Sequence changes in a minibinder against 7-carboxy-7-deazaguanine synthase

The target is 7-carboxy-7-deazaguanine synthase from Thermodesulfobacteriota.

Target sequence: MLNLHEMFASLQGEGPHTGRPAFFIRLAGCVAPLCPWCDTKGAWEDGTEVSVENLLDAVKDSGHRFVVITGGEPLRQWDAGLCELDTALAERGIAVQYETSGKVPVPEGIRGEVILSPKYLDGSWHVDRKSVARAGHLKFVASEETLPVIDAFVADHALEKERVWLMPLGMTRDDQIENMPVVWDHCVKMGYRMASRLHILAFDTKKGI

Starting binder sequence: MTPRQRFSRFRSEEHYDEYLMVYLMKNKGRIEEAGEEGEEAVIAELREEFEKEFEERLQEMLEALQ

Modelled complex:
Amino acid sequence: MLNLHEMFASLQGEGPHTGRPAFFIRLAGCVAPLCPWCDTKGAWEDGTEVSVENLLDAVKDSGHRFVVITGGEPLRQWDAGLCELDTALAERGIAVQYETSGKVPVPEGIRGEVILSPKYLDGSWHVDRKSVARAGHLKFVASEETLPVIDAFVADHALEKERVWLMPLGMTRDDQIENMPVVWDHCVKMGYRMASRLHILAFDTKKGI
Amino acid sequence: MTPRQRFSRFRSEEHYDEYLMVYLMKNKGRIEEAGEEGEEAVIAELREEFEKEFEERLQEMLEALQ
Repeated sequence: MLNLHEMFASLQGEGPHTGRPAFFIRLAGCVAPLCPWCDTKGAWEDGTEVSVENLLDAVKDSGHRFVVITGGEPLRQWDAGLCELDTALAERGIAVQYETSGKVPVPEGIRGEVILSPKYLDGSWHVDRKSVARAGHLKFVASEETLPVIDAFVADHALEKERVWLMPLGMTRDDQIENMPVVWDHCVKMGYRMASRLHILAFDTKKGI
Repeated sequence: MTPRQRFSRFRSEEHYDEYLMVYLMKNKGRIEEAGEEGEEAVIAELREEFEKEFEERLQEMLEALQ
């Protein structure tokens, strides 16, 4: 049984698969250390208990062959049914991408592609080294102020530059566009990859798109 | 409206963490001045300041959408 927050079809707007049509499965629940929104504000804690079979039916009914599993922290539910879902989707030839912070260790034997977004909270990174090694790609939302801390992370973990994706900071279209040049120049300099946050460019702050 | 509802409106749950990191980096001088013993308290103060400013920013965005 999995605790489901929402499901929907959309494009992947971030990271290496930007622009790819996908069925999104957002699992409920966050893991410590929490941002205040996850713990204090109650974000992502609302969910409905669903079976792996019901999720497989929903994916089939969607007609999508690419599934993005995200949430608060989806990997907290690995033993509760996500491992079973991971196996079942892989056996059906459905491509899976996980969006995870890495606060829960990335399990050995995960079949879907792991896109890791480490969190810098309380002055430090909250991710373990094995999860960084197991991830296919890492993505960071960046601005001029945060680039040096991201560079330090990349150096500390000896990351291959091709695994590192920067996306410009901005919760509005205009803020993202403003930050794009500095992130662009830095990716050229360091050898990182760059993606937009496509949904923000397309819809700005509009609800429910 | 709950904080979850506000973030859902802007799809901005992750924006909190992103902007908090910027705020901490802009204020790293205060954190360093506090030393090892004062660091935790200063970060807690910075978080409260950030949350107030971030909520004000969200409020402005909600009003602009009307």

All structures and binding effects described here are computed predictions, not experimental findings.

According to the prediction, R11G makes the binder worse at holding the target. In helix 1, binder R11 rests against target I209, whereas glycine has only a backbone hydrogen bond to target R197. The pose shifts, and despite new contacts near the binder's N terminus, the salt bridge from binder E18 to target R197 is lost. Glycine may cost both packing and helix stability. The starting binder remains the parent sequence, on which the next design is built.

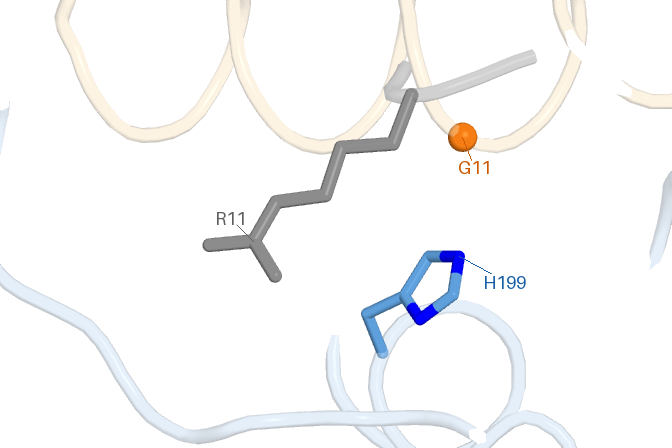
R11G near target H199, with the old binder laid onto the new pose, the old side chain in gray, the new residue in orange and the target residue in blue. Here and below, any dashes link polar atoms that lie close in one sampled model; the text counts only contacts that most of the models share.

If Y19M is introduced in helix 1, the predicted result is a large impairment of binding. Tyrosine lies against target L169 and M171 and hydrogen-bonds to the latter's backbone. With methionine, the binder cannot be placed reliably, which suggests that the ring and hydroxyl provide an anchor that a flexible nonpolar chain cannot. Binder Y19 is kept.

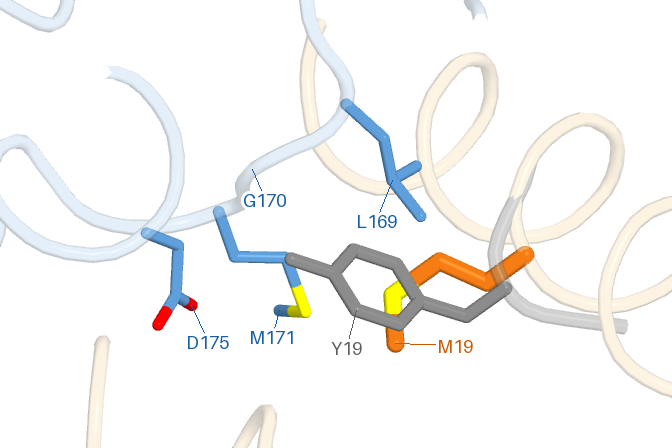
Y19M with target L169, G170, M171 and D175.

The model suggests that H15I leaves affinity lower than before. Either side chain at this helix 1 position touches target M171, but with isoleucine the binder moves and its R57 loses contact with that methionine. The branched shape may fit less well than a flat, polar ring. The change is discarded.

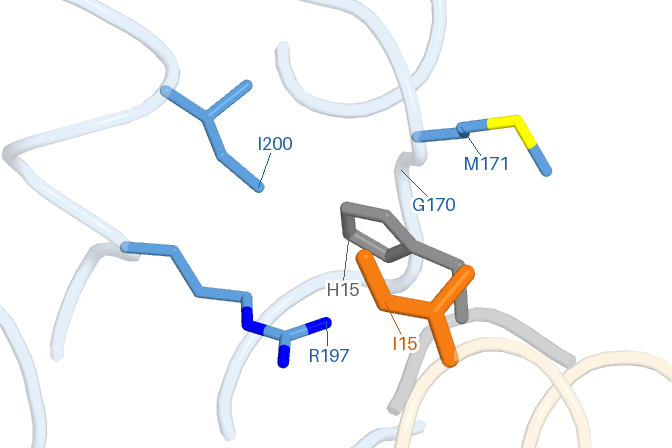
H15I with target G170, M171, R197 and I200.

With L58M in place, the modelled binder roughly matches the parent sequence. This helix 2 leucine has no persistent partner, whereas methionine reaches target W37, and binder R6 gains a salt bridge to target E6. The added contacts bring no evident benefit, and leucine stays.

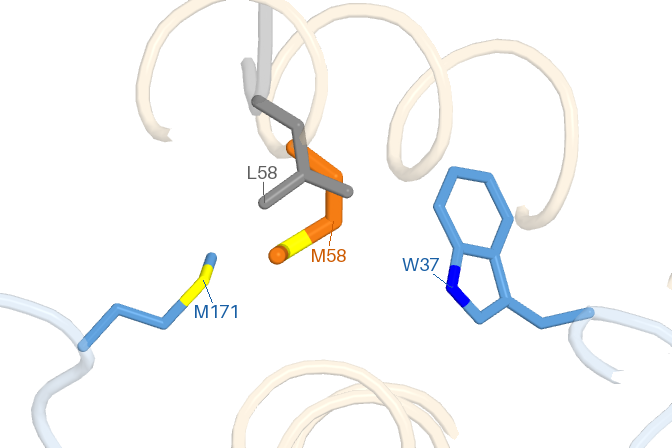
L58M with target W37 and M171.

The design combining F7Y and R9F in helix 1 is expected to lose affinity. Binder position 7, previously without a stable contact, now meets target F8, F24 and H199, while position 9 gives up a marginal contact with target K207. The pose also shifts. These contacts do not explain the loss, and neither change can be blamed alone. Both are dropped.

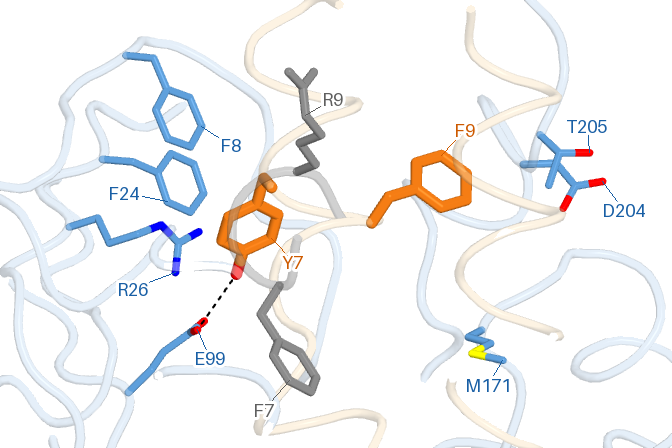
F7Y and R9F with target F8, F24, R26, E99, M171, D204 and T205, with the old binder laid onto the new pose.

According to the prediction, L24Q makes the binder better at holding the target. The helix 1 leucine only grazes target loop residues D122 and G123, whereas glutamine hydrogen-bonds to both the backbone and side chain of target D122. An amide probably suits this polar loop better than a hydrocarbon does. Elsewhere, binder D17 gains a salt bridge to target K103. This design becomes the parent sequence.

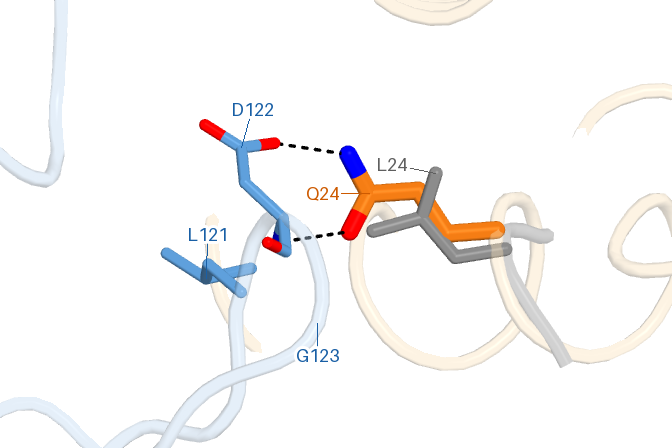
L24Q with target L121, D122 and G123.

If M21W is introduced, the computed verdict is impaired binding. Methionine in helix 1 contacts target Y120 and T146, and tryptophan adds target W125, V149 and I150, but binder M25 loses its contact with target Y120. Touching more residues is no help here, perhaps because the rigid ring disturbs neighboring packing. Methionine is retained.

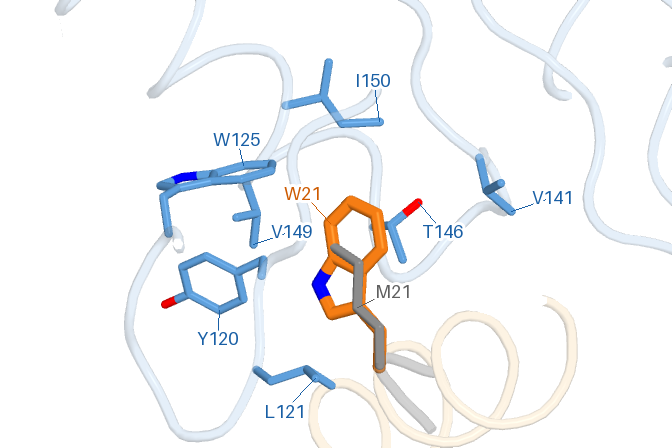
M21W with target Y120, L121, W125, V141, T146, V149 and I150.

The model suggests that E13L, Y16V and E18M together leave affinity far lower than before. In helix 1, binder position 13 still touches target W37, position 16 moves from target W37 to P36, and position 18 keeps target V141 but loses its salt bridge to target R197. The binder shifts, and its D17 separates from target K103. Losing these charge pairs is a plausible cause, although the changes are not separated. None is kept.

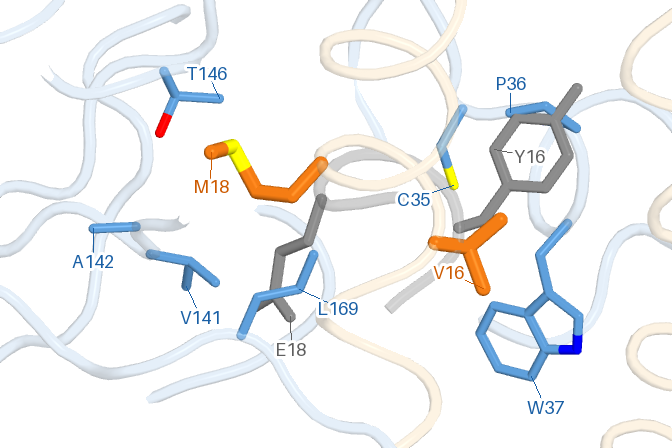
E18M and Y16V with target C35, P36, W37, V141, A142, T146 and L169.

With S8V, E18D and M61I in place, the binder is predicted to outbind the parent sequence. In helix 1, binder V8 meets target F203, where serine had no lasting contact. The shorter acid at position 18 stays against target V141 and switches its salt bridge from target R197 to K119. In helix 2, binder I61 keeps methionine's contacts with target M171, T172 and T205. The pose shifts, bringing binder F7 against target F8, S10 and F24. Added nonpolar packing may underlie the gain, but the credit belongs to the set, which is carried forward.

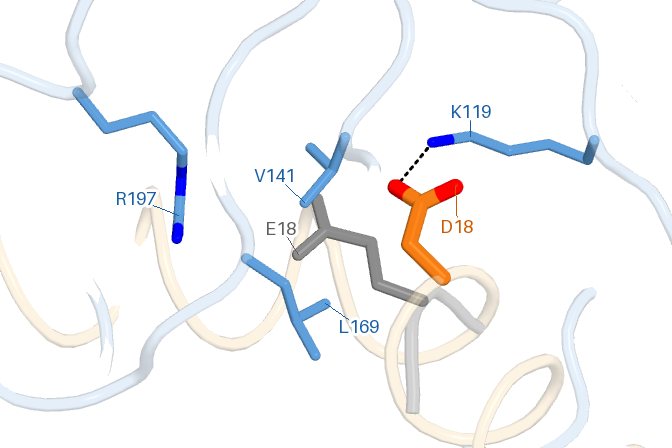
E18D with target K119, V141, L169 and R197.

The design carrying P3R and I43L is expected to lose affinity. Binder position 3, in helix 1, has no regular partner before or after, and position 43, in helix 2, firms up a faint contact with target D122. As the pose changes, binder R4 leaves target F203 and binder F7 leaves target F8 and S10. These losses may outweigh the contacts gained. The parent sequence is unchanged.

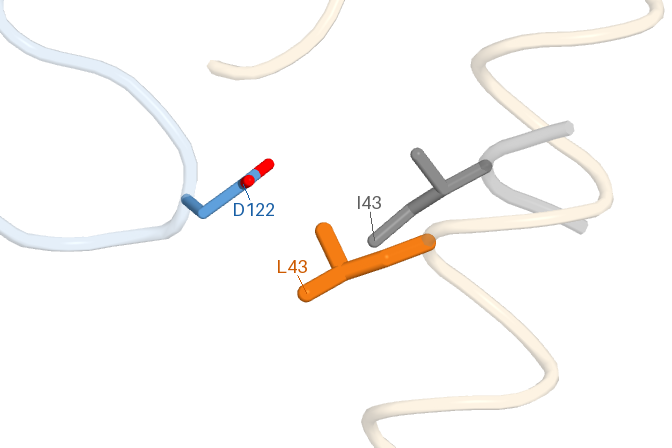
I43L with target D122.

According to the prediction, M21V makes the binder worse at holding the target. Methionine spans target Y120, T146 and V149, while valine reaches only the tyrosine, and binder Q24 loses a hydrogen bond to target D122. Since tryptophan also fares worse, the site seems to favor a side chain that is long but slender and flexible. Binder M21 stays.

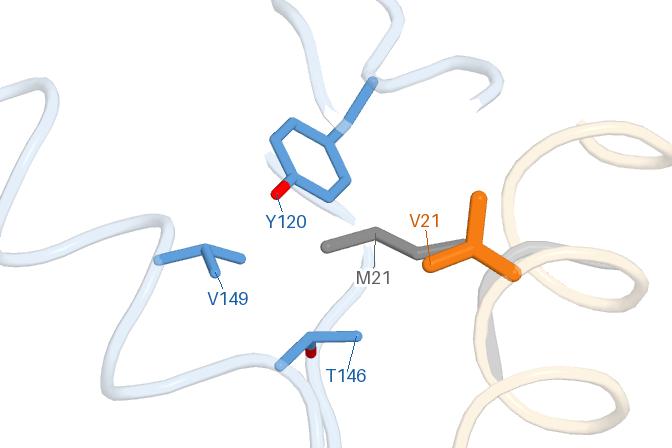
M21V with target Y120, T146 and V149.

If S12T and E55Y are introduced, the predicted result is improved binding. In helix 1, threonine touches target M171, where serine had no consistent contact. In helix 2, tyrosine keeps glutamate's contact with target W37 and forgoes its salt bridge to target K41. A methyl group beside methionine and a ring beside tryptophan are both reasonable sources of the gain, and both changes enter the parent sequence.

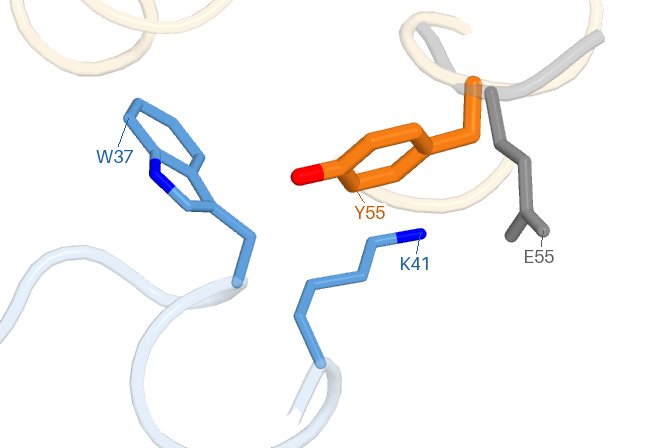
E55Y with target W37 and K41.

The model suggests that M25L leaves affinity higher than before. Leucine preserves this helix 1 position's contacts with target E145 and V149 and adds target T146, so its compact, branched shape may fit the patch more closely. At the C terminus, binder A64 and Q66 also gain backbone hydrogen bonds to target K206 and D204, respectively. The change is adopted.

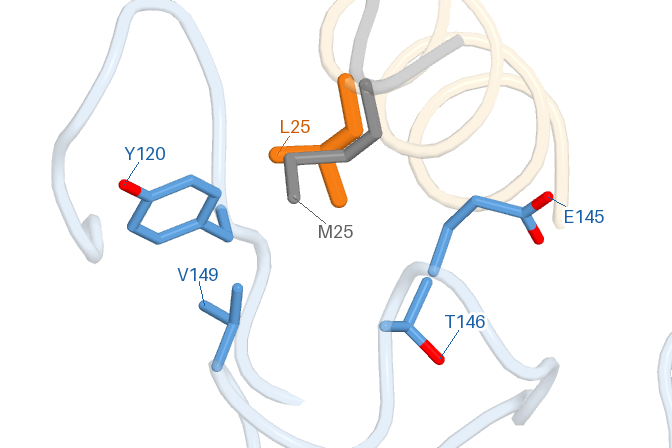
M25L with target Y120, E145, T146 and V149.

With R9N in place, the modelled binder appears to match the parent sequence. The helix 1 arginine only brushes target W37, and asparagine has no stable partner, consistent with a peripheral position. The salt bridge from binder R6 to target E6 disappears at no apparent cost. Binder R9 is retained.

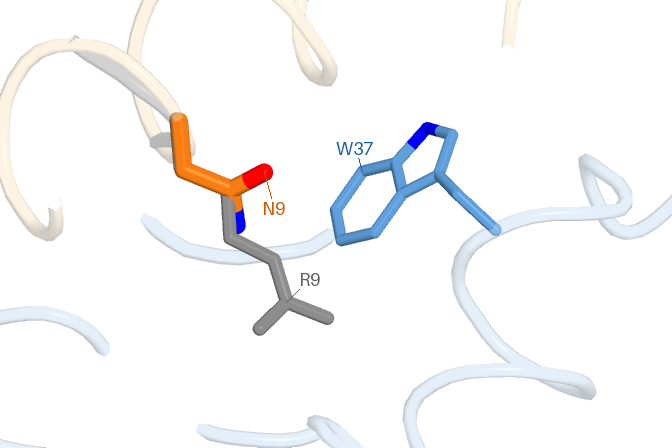
R9N with target W37.

The design with E14D and E51A is expected to keep about the affinity of the parent sequence. At binder position 14, in helix 1, aspartate loses a hydrogen bond to target T70 and remains near the acidic target residues E14 and E99, so any repulsion probably persists. In helix 2, alanine removes only glancing contacts with target P33, L34 and C35. Neither change is carried forward.

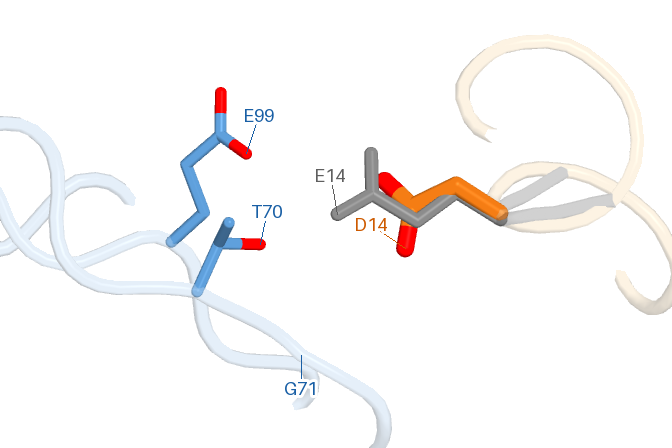
E14D with target T70, G71 and E99.

According to the prediction, D17E, Y55E and R57E together make the binder no better or worse at holding the target. Binder E17 preserves the salt bridge to target K103. Binder E55 loses target C35, stays against target W37 and regains the bridge to target K41. Binder E57, in helix 2, still touches target M171 but brings negative charge near target D175. The effects may be small or may cancel, and the parent sequence stands.

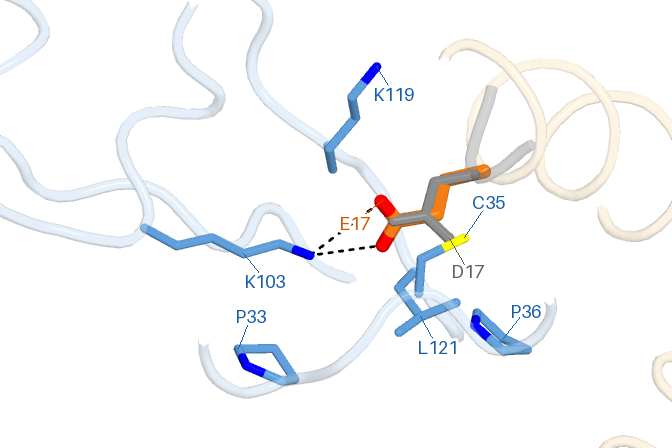
D17E with target P33, C35, P36, K103, K119 and L121.

If R11I and Y16M are introduced, the computed verdict is severely impaired binding. Binder R11 hydrogen-bonds to target Q12 and forms salt bridges with target E14 and E99, albeit near the positive target K139. Isoleucine keeps only the contact with target H199. Binder position 16 moves from target P33 to W37, and binder F7 and F10 both lose target F24. Removing the partner of the target's acids is a likely cause, though Y16M may contribute. Both changes are discarded.

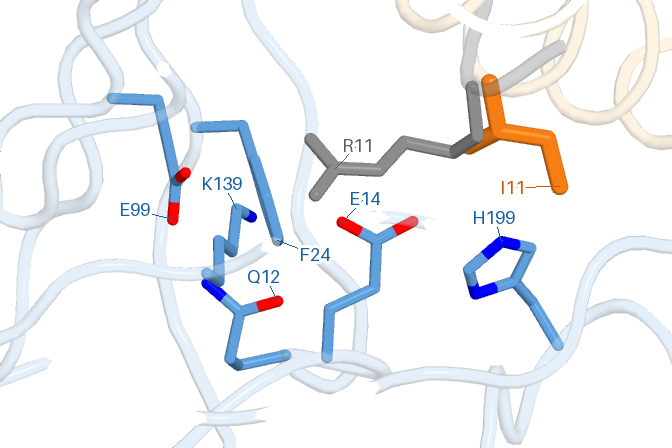
R11I with target Q12, E14, F24, E99, K139 and H199.

The best design overall carries S8V, S12T, E18D, L24Q, M25L, E55Y and M61I. It is predicted to bind far better than the starting binder, and its interface is modelled with confidence.

Final binder sequence: MTPRQRFVRFRTEEHYDDYLMVYQLKNKGRIEEAGEEGEEAVIAELREEFEKEFYERLQEILEALQ

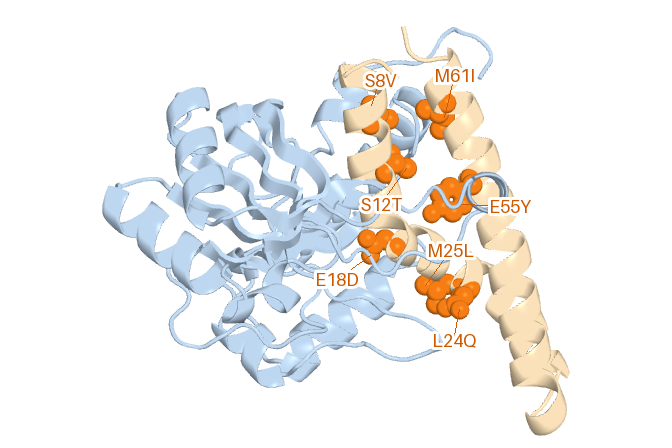
The whole final complex, with the target in pale blue, the binder in pale orange and side chains that differ from the start as orange spheres.

The predictions favor an interface carried mainly by binder helix 1. Single changes support tyrosine at position 19 against target L169 and M171, methionine at 21 beside target Y120, a hydrogen-bonding glutamine at 24 for target D122, and leucine at 25 against target E145, T146 and V149. The favored charge pattern has arginine at binder position 11 facing target E14 and E99, and acids at 17 and 18 facing target K103 and K119.

Support for the surrounding packing comes from contacts and combined changes, and is less certain. It places binder F7 and F10 on target F8 and F24, binder V8 on target F203, binder T12 and I61 on target M171, and binder Y55 on target W37, although glutamate is tolerated at 55 in one combination.

The predictions disfavor glycine at binder position 11, isoleucine at 15, methionine at 19, and either a bulky ring or a short branched chain at 21. They also strongly disfavor the combinations that replace a salt-bridging residue at 11 or 18 with a nonpolar one, both of which remove binder Y16 as well. Matching local shape and polarity appears to matter more than simply adding contacts.